The binder covers a long stretch of a thioesterase from Alphaproteobacteria. This surface runs from a helix near the target's N-terminus, across a loop and a second helix bearing aromatic and charged side chains, to a β-strand. The binder is a 64-residue minibinder made of two helices joined by a short loop.

Target sequence: MMAVRELTDSINSVSVIAGRRRKRAGFGKGVSMKLFTYGIDIGFRHCDPAGIVFYPRYFEMMNDAIEIFFRDVVKWPFSQMHAVDRRGIPAVSINLNFAAPGRLGDRLDWQMRVIRLGKSSAVIGHQAKIGDVDVLSGDTTIVHTDLDRMSALVWTDDVRTVLAHYCDDGEGD

Starting binder: MSEEEREQLLKRLEQQMKASEYFLKWLEKYSKNFSPEVKKSLEEIVKEHYKIVKEAYEYLKKNQ

Backbone model:
């Protein structure tokens, strides 16, 4: 009986680690840098009947934020990337920590930056806020991938240049 | 637990089951956005949570 109530309330505080890597990169504190912000109006489709966002919706939001970043900033939409170029950027590691609930009617600001940029990979830092309240933080590692061979590819110069503008992880420190 | 609290909890559990089912379908649709290992890990997490929620729902429904 009591476990049922704890189950319904505890999900928003779960740290999810998926994939092969468990190294947490975090999201830089107080550093002025290029950030990408994606706004989400929390609606009924995100929430349980108590008006609290149900945790799987945050993974959908994260995926959408990465897709929109590539569409609008990198200028390489998934429709071109996947269907025409036969390339992808699958997430190979996801680390998210939930610090506070999102509620029906809130405006969630999802911020992203590049924490680390490798030859074929990037670590994308996430921080989502409602006003000044931290709702979640974490990171996603993506790998530039040839979808026909399922092998890693070096970033093209154009894409790497854009990703580097959002990267401030200490390469200049 | 009051009858009103029980009914509210049943509604939350039911919605969580529906939302989990939606997420698993969403994950299949967007399978290229995740490595096989990440996809499998997310599926396992959601399915284990779903199982617990479903058992709780059925227990509360049955004992009214």
């Amino acid at each position: 009986m009591m476990a049922v109530r704890e189950l319904t309330d505890s999900i928003n505080s779960v740290s999810v680690i998926a994939g092969r890597r468990r190294k947490r990169a975090g999201f830089g504190k107080g550093v002025s840098m290029k950030l990408f912000t994606y706004g989400i109006d929390i609606g009924f489709r995100h929430c349980d009947p108590a008006g609290i966002v149900f945790y799987p919706r945050y993974f959908e939001m994260m995926n959408d934020a990465i897709e929109i970043f590539f569409r609008d900033v990198v200028k390489w939409p998934f429709s071109q990337m996947h269907a025409v170029d036969r390339r992808g950027i699958p997430a190979v590691s996801i680390n998210l920590n939930f610090a506070a609930p999102g509620r029906l009617g809130d405006r969630l600001d999802w911020q992203m930056r590049v924490i680390r940029l490798g030859k074929s990979s990037a670590v994308i830092g996430h921080q989502a806020k409602i006003g000044d309240v931290d709702v979640l933080s974490g990171d996603t590692t993506i790998v530039h991938t040839d979808l026909d061979r399922m092998s890693a590819l070096v970033w093209t110069d154009d894409v790497r240049t854009v990703l580097a503008h959002y990267c401030d992880d200490g390469e200049g420190d | 637990m009051s009858e009103e609290e029980r009914e509210q909890l049943l509604k939350r559990l039911e919605q969580q089951m529906k939302a989990s089912e939606y997420f698993l379908k969403w994950l299949e649709k967007y399978s290229k956005n995740f490595s096989p290992e990440v996809k499998k890990s997310l599926e396992e997490i959601v399915k284990e949570h779903y199982k617990i929620v479903k058992e709780a729902y059925e227990y509360l429904k049955k004992n009214q």

Every structure and outcome here is a computer prediction, and none is a laboratory measurement. Each candidate edits the binder and is compared with the working design, the best one up to that point.

## Candidate 1: S35G

Problem. Binder S35, in the connecting loop, packs against target V92 and hydrogen-bonds to the backbone of target A91 through both side chain and backbone. True or false: S35G changes predicted binding very little.

Solution. True. Glycine gives up the side-chain contacts but keeps the backbone bond, while binder F34 reaches target N63 and binder V38 reaches target S93. The serine side chain appears dispensable, though the working design keeps it.

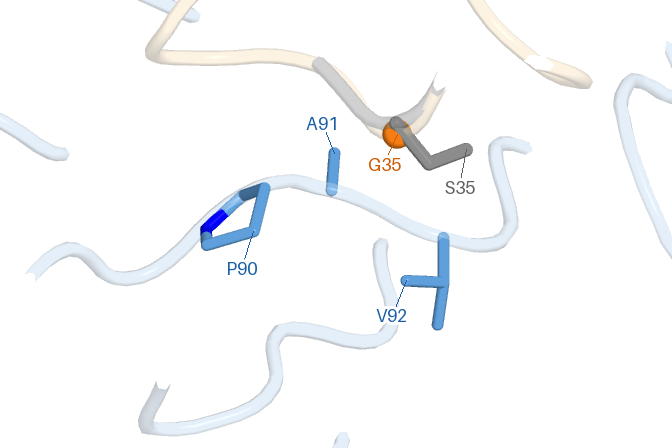
S35G beside target P90, A91 and V92, with the old side chain gray, the new one orange and target residues blue. The close-ups each come from a single predicted structure, whose polar contacts are dashed; the text goes by what most predictions agree on, which may be fewer bonds.

## Candidate 2: R12Y+N33T

Problem. In the binder's first helix, R12 forms salt bridges with target D9 and D48, and N33 hydrogen-bonds to target N63 and the A91 backbone. Should R12Y+N33T go forward, judging by predicted binding?

Solution. No; it seems to undermine binding severely. No reliable bound arrangement emerges. Tyrosine lacks the charge that suits the aspartates, and threonine is shorter than asparagine, but either edit could be responsible.

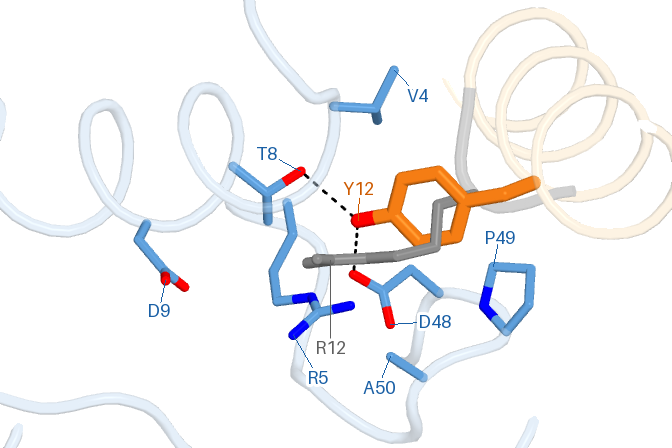
R12Y with target T8, D9, D48, P49 and A50.

## Candidate 3: L42I

Problem. Binder L42, in the second helix, rests on target F59. Is L42I bad news for predicted binding?

Solution. Yes, very bad news. Isoleucine still meets target F59, and only a distant contact, binder L60 with target M1, disappears. The contacts do not explain so large a drop; branching near the backbone may disturb the helix's packing.

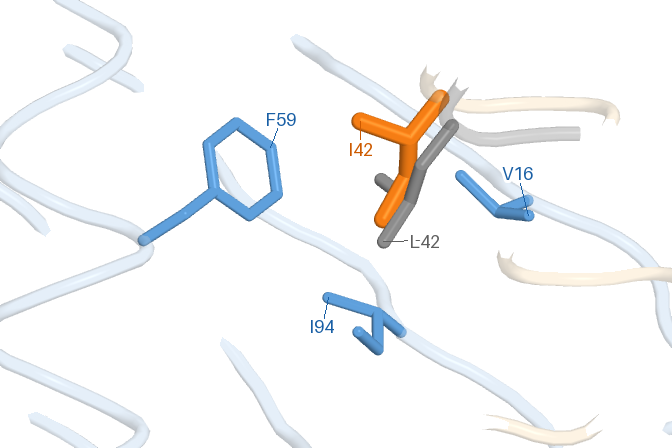
L42I with target V16, F59 and I94.

## Candidate 4: L13I

Problem. Binder L13, in the first helix, packs against target V4 and T8. Is L13I expected to harm binding?

Solution. Yes, and badly. Isoleucine only grazes target V4 and loses T8. It is as hydrophobic as leucine, so the likely trouble is shape: leucine branches farther out, where it can meet the target's helix.

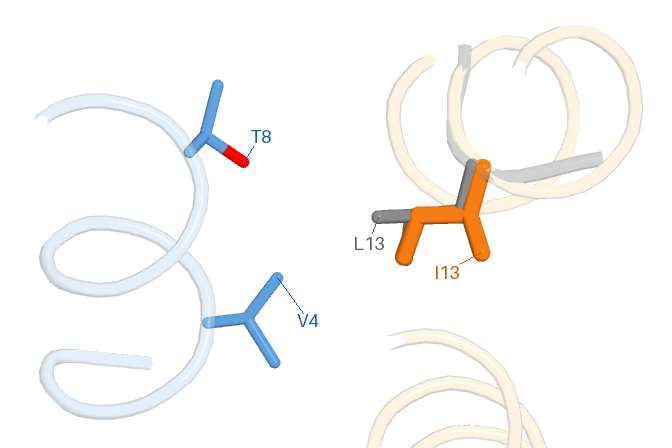
L13I with target V4 and T8.

## Candidate 5: Y30K

Problem. Binder Y30, late in the first helix, just brushes target N63. Up, down or flat: predicted binding after Y30K?

Solution. Up. Lysine forms a salt bridge with target E67. Binder N33 also gains a hydrogen bond to E67 and packing on target F78, and binder K32 meets target H82, although the second helix loses touch with target A18. Trading a little-used ring for a complementary charge probably explains the gain. Y30K enters the working design.

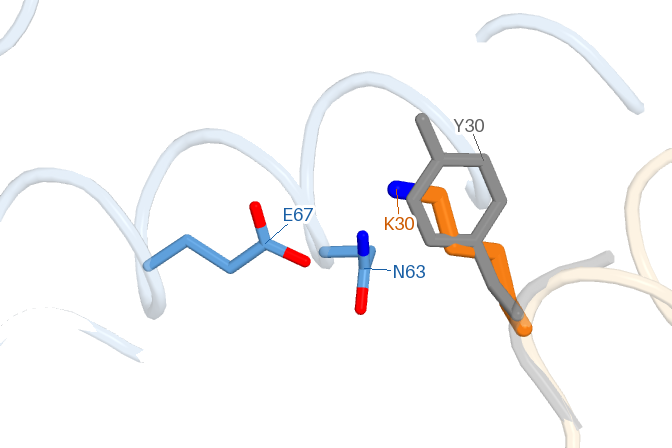
Y30K with target N63 and E67.

## Candidate 6: M1E+F23Y

Problem. Binder M1 touches the target's own M1, and binder F23, midway along the first helix, lies against target P56, F59 and E60. True or false: M1E+F23Y changes predicted binding very little.

Solution. False; it deteriorates sharply. The binder shifts, the glutamate finds no stable partner, and the tyrosine retains only target P56. Polar links to target D48, R57 and E67 break. The added hydroxyl may fit poorly, though the terminal edit could contribute.

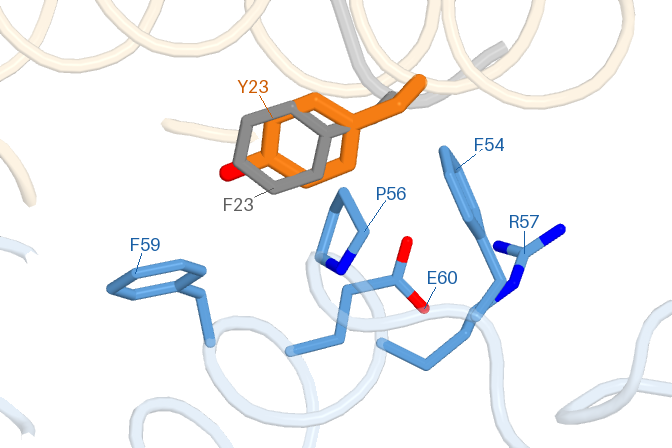
F23Y with target P56, F59 and E60.

## Candidate 7: A19V+Y22M

Problem. In the binder's first helix, A19 packs on target F54 and hydrogen-bonds through its backbone to target R57, while Y22 skims target R57 and E60. Do the predictions support taking A19V+Y22M forward?

Solution. No; binding looks far weaker, and the binder cannot be placed with confidence. Valine may crowd a spot where the backbone comes close to the target, but its effect cannot be separated from methionine's.

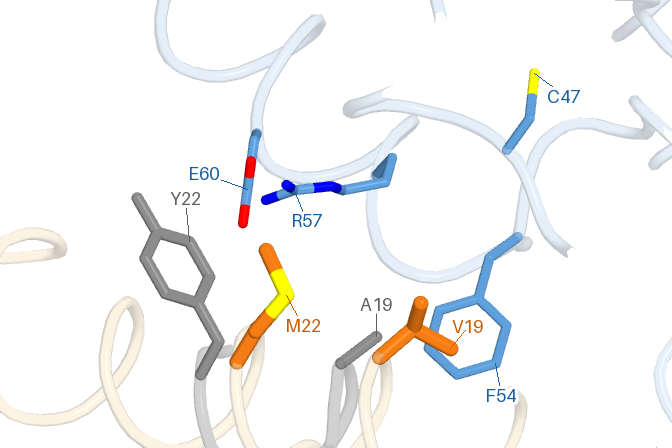
A19V+Y22M with target C47, F54, R57 and E60.

## Candidate 8: S35G

Problem. The working design now carries K30, and its loop residue S35 still contacts target A91 and V92. Is S35G bad news for predicted binding in this setting?

Solution. No, neither good nor bad. The backbone bond to target A91 survives again. Binder V38 gains packing on target A18 and S93, while binder Q16 loses a hydrogen bond to target D48. Backbone pairing seems to be what matters here, and serine stays.

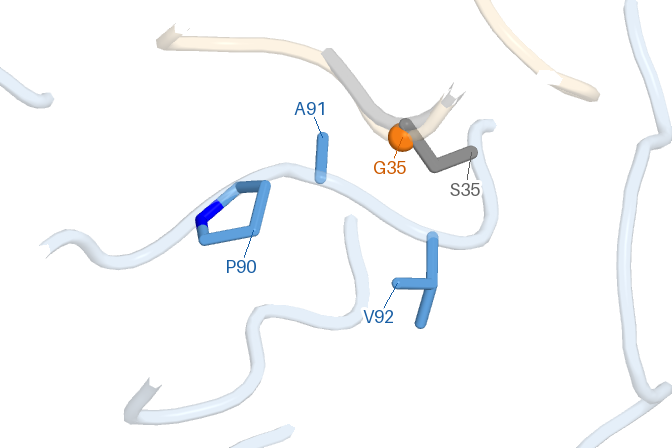
S35G with target P90, A91 and V92.

## Candidate 9: V38F

Problem. Binder V38, early in the second helix, sits against V92 and I94 of the target's strand. Is V38F likely to harm modelled binding?

Solution. Yes, greatly. The prediction settles on no dependable complex. A phenyl ring is probably too large for the space that valine fills beside the strand.

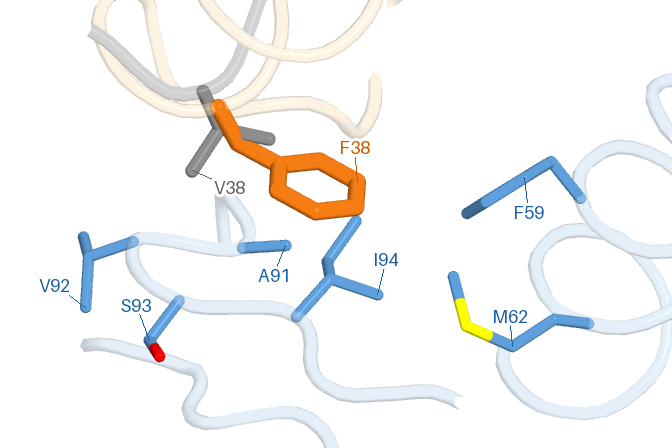
V38F overlaid on the working design's pose, with target F59, V92 and I94.

## Candidate 10: E5N+F23L

Problem. In the binder's first helix, E5 has no lasting target contact, and F23 covers target P56, F59 and E60. Up, down or flat: computed binding after E5N+F23L?

Solution. Down. Asparagine makes no lasting contact either. Leucine touches target F54 and P56 but misses F59 and E60. Despite a few new contacts elsewhere, binder A19 loses its bond to target R57, and binder V46 and H49 leave target Y55. The loss of the ring is the likelier cause, though it is not isolated.

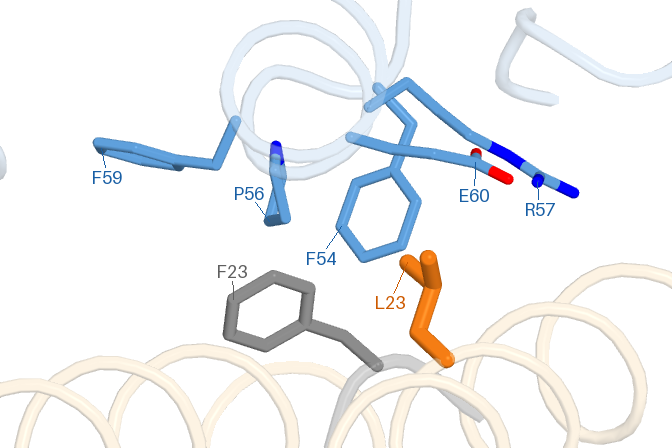
F23L with target F54, P56, F59 and E60.

## Candidate 11: W26N

Problem. Binder W26, in the first helix, lies across target E60 and N63. True or false: W26N changes predicted binding very little.

Solution. False; it falls steeply, leaving no credible docked position. Although its target neighbours are polar, tryptophan probably supplies a broad packing surface that the small asparagine cannot replace.

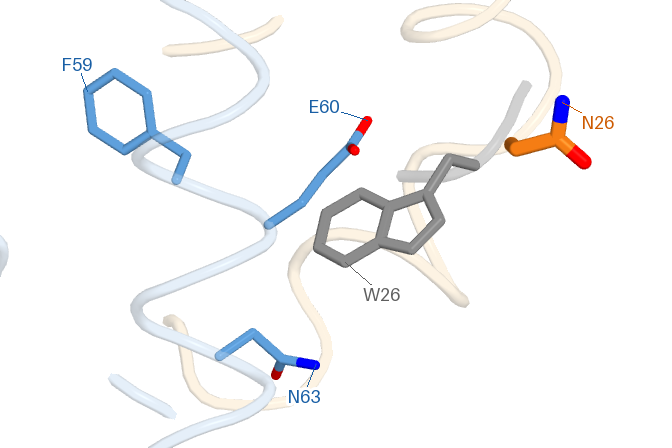
W26N overlaid on the working design's pose, with target F59, E60 and N63.

## Candidate 12: Q16H+F34I

Problem. Binder Q16, in the first helix, hydrogen-bonds to target D48 and packs on target F54. Binder F34, in the loop, touches target N63 and I94. Should Q16H+F34I advance on predicted binding?

Solution. No; it seems to damage binding heavily, and the binder's placement becomes uncertain. Histidine may miss glutamine's hydrogen bond, and isoleucine may fall short of the ring's reach. Either or both could matter.

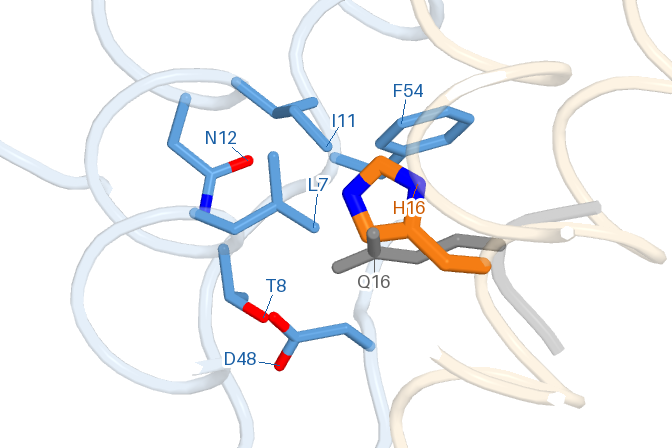
Q16H with target L7, T8, D48 and F54.

## Candidate 13: S20P+F23W

Problem. In the binder's first helix, S20 lightly touches target F54, and F23 packs on target P56, F59 and E60. Is S20P+F23W bad news for expected binding?

Solution. Yes, very bad news. No trustworthy complex is found. Proline tends to break a helix, and tryptophan may overfill the site, so this result alone cannot rule tryptophan out.

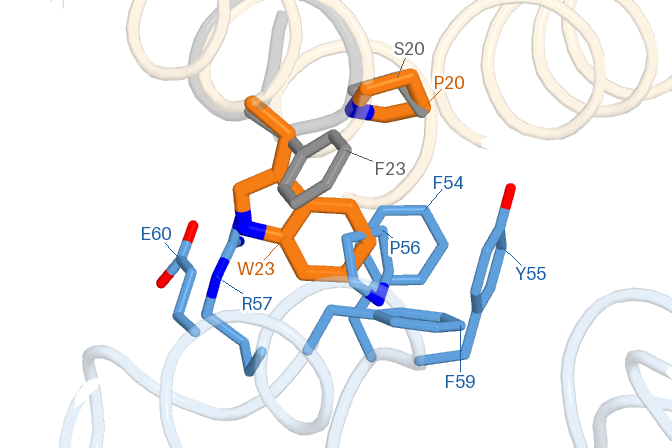
S20P+F23W overlaid on the working design's pose, with target F54, P56, F59 and E60.

## Candidate 14: A19L+K30Q

Problem. Binder A19 contacts target F54 and R57, and binder K30 pairs with target E67. Is A19L+K30Q predicted to harm binding?

Solution. Yes, it is likely harmful. Leucine keeps target F54 but loses the backbone bond to R57. Neutral glutamine gives up the salt bridge and only grazes target N63, while binder N33 loses its hydrogen bonds to target N63 and E67. Both edits remove polar links, so both may contribute.

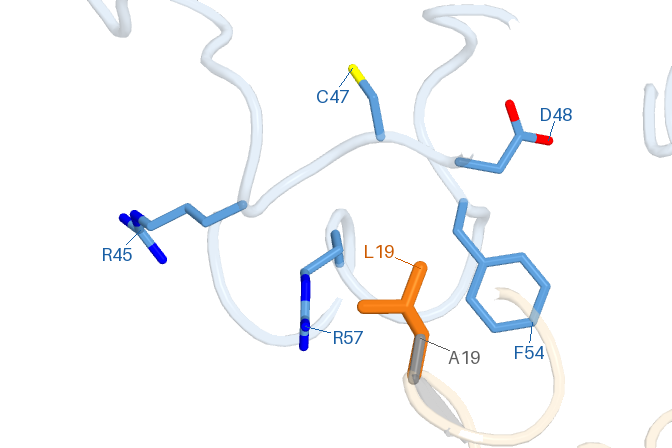
A19L with target D48, F54 and R57.

## Candidate 15: Q16Y+V46R

Problem. Binder Q16 contacts target D48 and F54, and binder V46, in the second helix, packs on target Y55. Up, down or flat: predicted binding after Q16Y+V46R?

Solution. Far down, with no convincing bound structure. Tyrosine adds bulk where glutamine made a hydrogen bond, and arginine puts a long, charged chain into a hydrophobic contact. Either could spoil the fit.

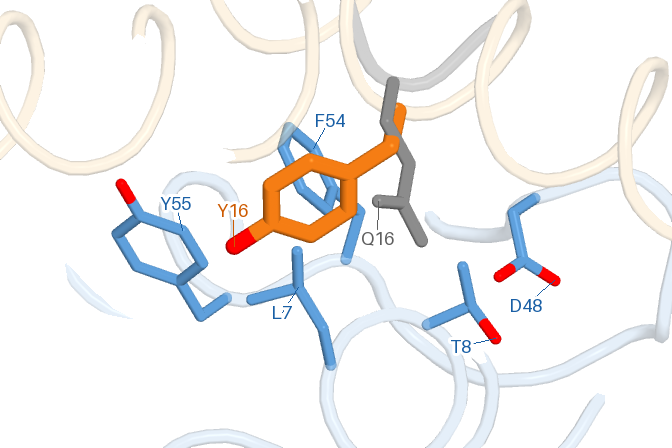
Q16Y overlaid on the working design's pose, with target D48, F54 and Y55.

## Candidate 16: K11A+I45M

Problem. Binder K11, in the first helix, barely reaches target P49, and binder I45, in the second, only skims target V14 and Y55. True or false: K11A+I45M changes predicted binding very little.

Solution. False; it improves. Methionine packs against target V14, Y55 and F59, while alanine remains marginal at P49. Binder H49 trades target L7 for I11, and binder L60 gains target V4. The longer, flexible methionine plausibly fills a hydrophobic gap, although alanine may also help by stabilizing its helix. Both edits join the working design.

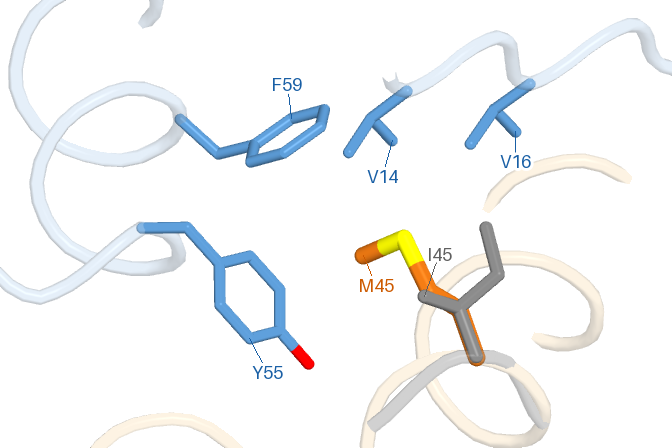
I45M with target V14, V16, Y55 and F59.

## Candidate 17: R12D

Problem. Binder R12 forms salt bridges with target D9 and D48, hydrogen-bonds to target T8 and packs along target P49 and A50. Should R12D be adopted, going by predicted binding?

Solution. No; it seems to weaken binding. Aspartate finds a salt bridge with target R5 but loses all of arginine's contacts, and binder Q16 loses its bond to target D48. The new ion pair apparently cannot replace a long, positive side chain spanning the target's helix and loop.

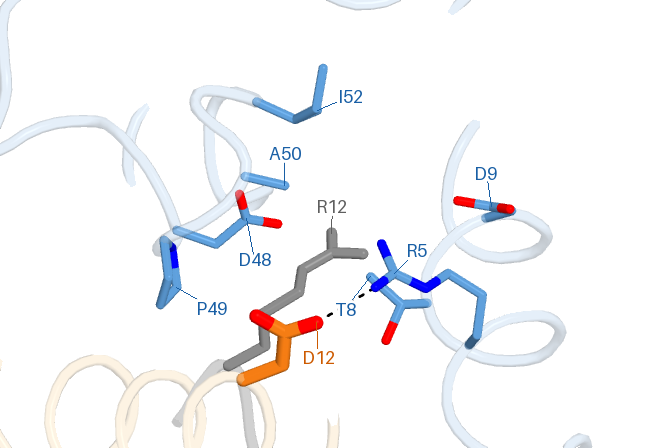
R12D with target R5, T8, D9 and D48.

## Candidate 18: Q15S+A19G

Problem. In the binder's first helix, Q15 rests on target P49, and A19 packs on target F54 while bonding through its backbone to target R57. Is Q15S+A19G bad news for predicted binding?

Solution. No, it is good news. Serine still touches target P49, and glycine keeps the R57 bond while giving up F54. Packing on target T8 and V4 thins slightly elsewhere. The contacts do not explain the gain; smaller side chains may let the helix sit more comfortably. Both edits are kept, with neither tested alone.

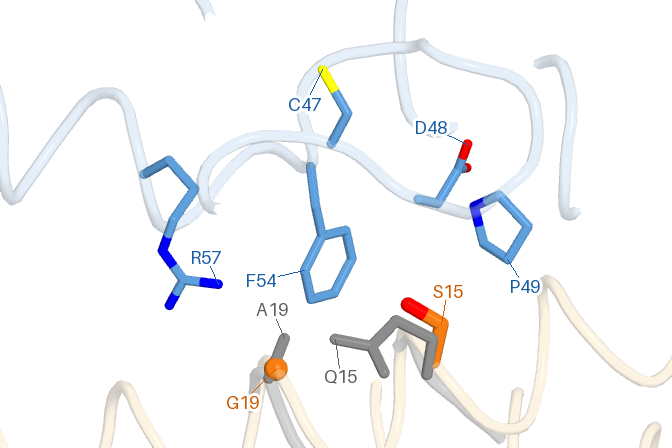
Q15S+A19G with target D48, P49, F54 and R57.

## What the target wants

The best design carries K11A+Q15S+A19G+Y30K+I45M. It is predicted to bind far better than the starting binder, through a confidently modelled interface.

Final binder: MSEEEREQLLARLESQMKGSEYFLKWLEKKSKNFSPEVKKSLEEMVKEHYKIVKEAYEYLKKNQ

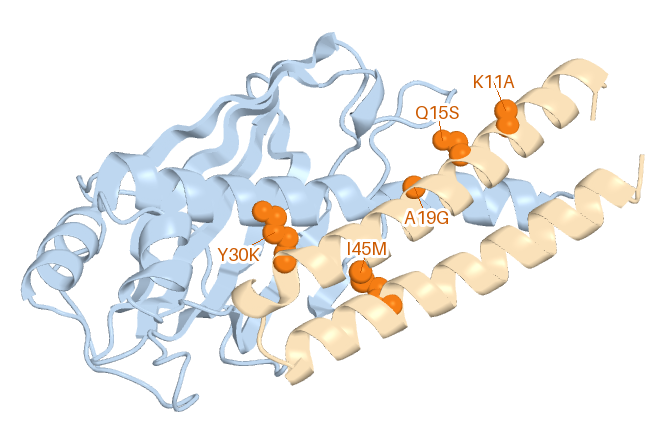
The whole final complex, with the target pale blue, the binder pale orange and side chains that differ from the start as orange spheres.

The predictions favor positive charges facing the target's acidic residues: arginine at binder position 12 for target D9 and D48, and lysine at 30 for target E67. Between them, they favor tryptophan at binder position 26, over target E60 and N63, and phenylalanine at 23, over target P56 and F59, although every replacement at 23 came with a second edit.

The hydrophobic contacts appear to need particular shapes. Leucine is preferred to isoleucine at binder positions 13 and 42, and valine to phenylalanine at 38. Methionine at 45 seems to suit the patch around target Y55 and F59.

Backbone hydrogen bonds to target R57 and A91 persist in the best design. Paired edits suggest keeping binder position 19 small and retaining the hydrogen-bonding Q16 and N33, while position 35 accepts serine or glycine. The predictions weigh against reversing the charge at 12, shrinking 26 or enlarging 38 and, less certainly, against bulk at 16 or 19, charge at 46 and proline within the first helix.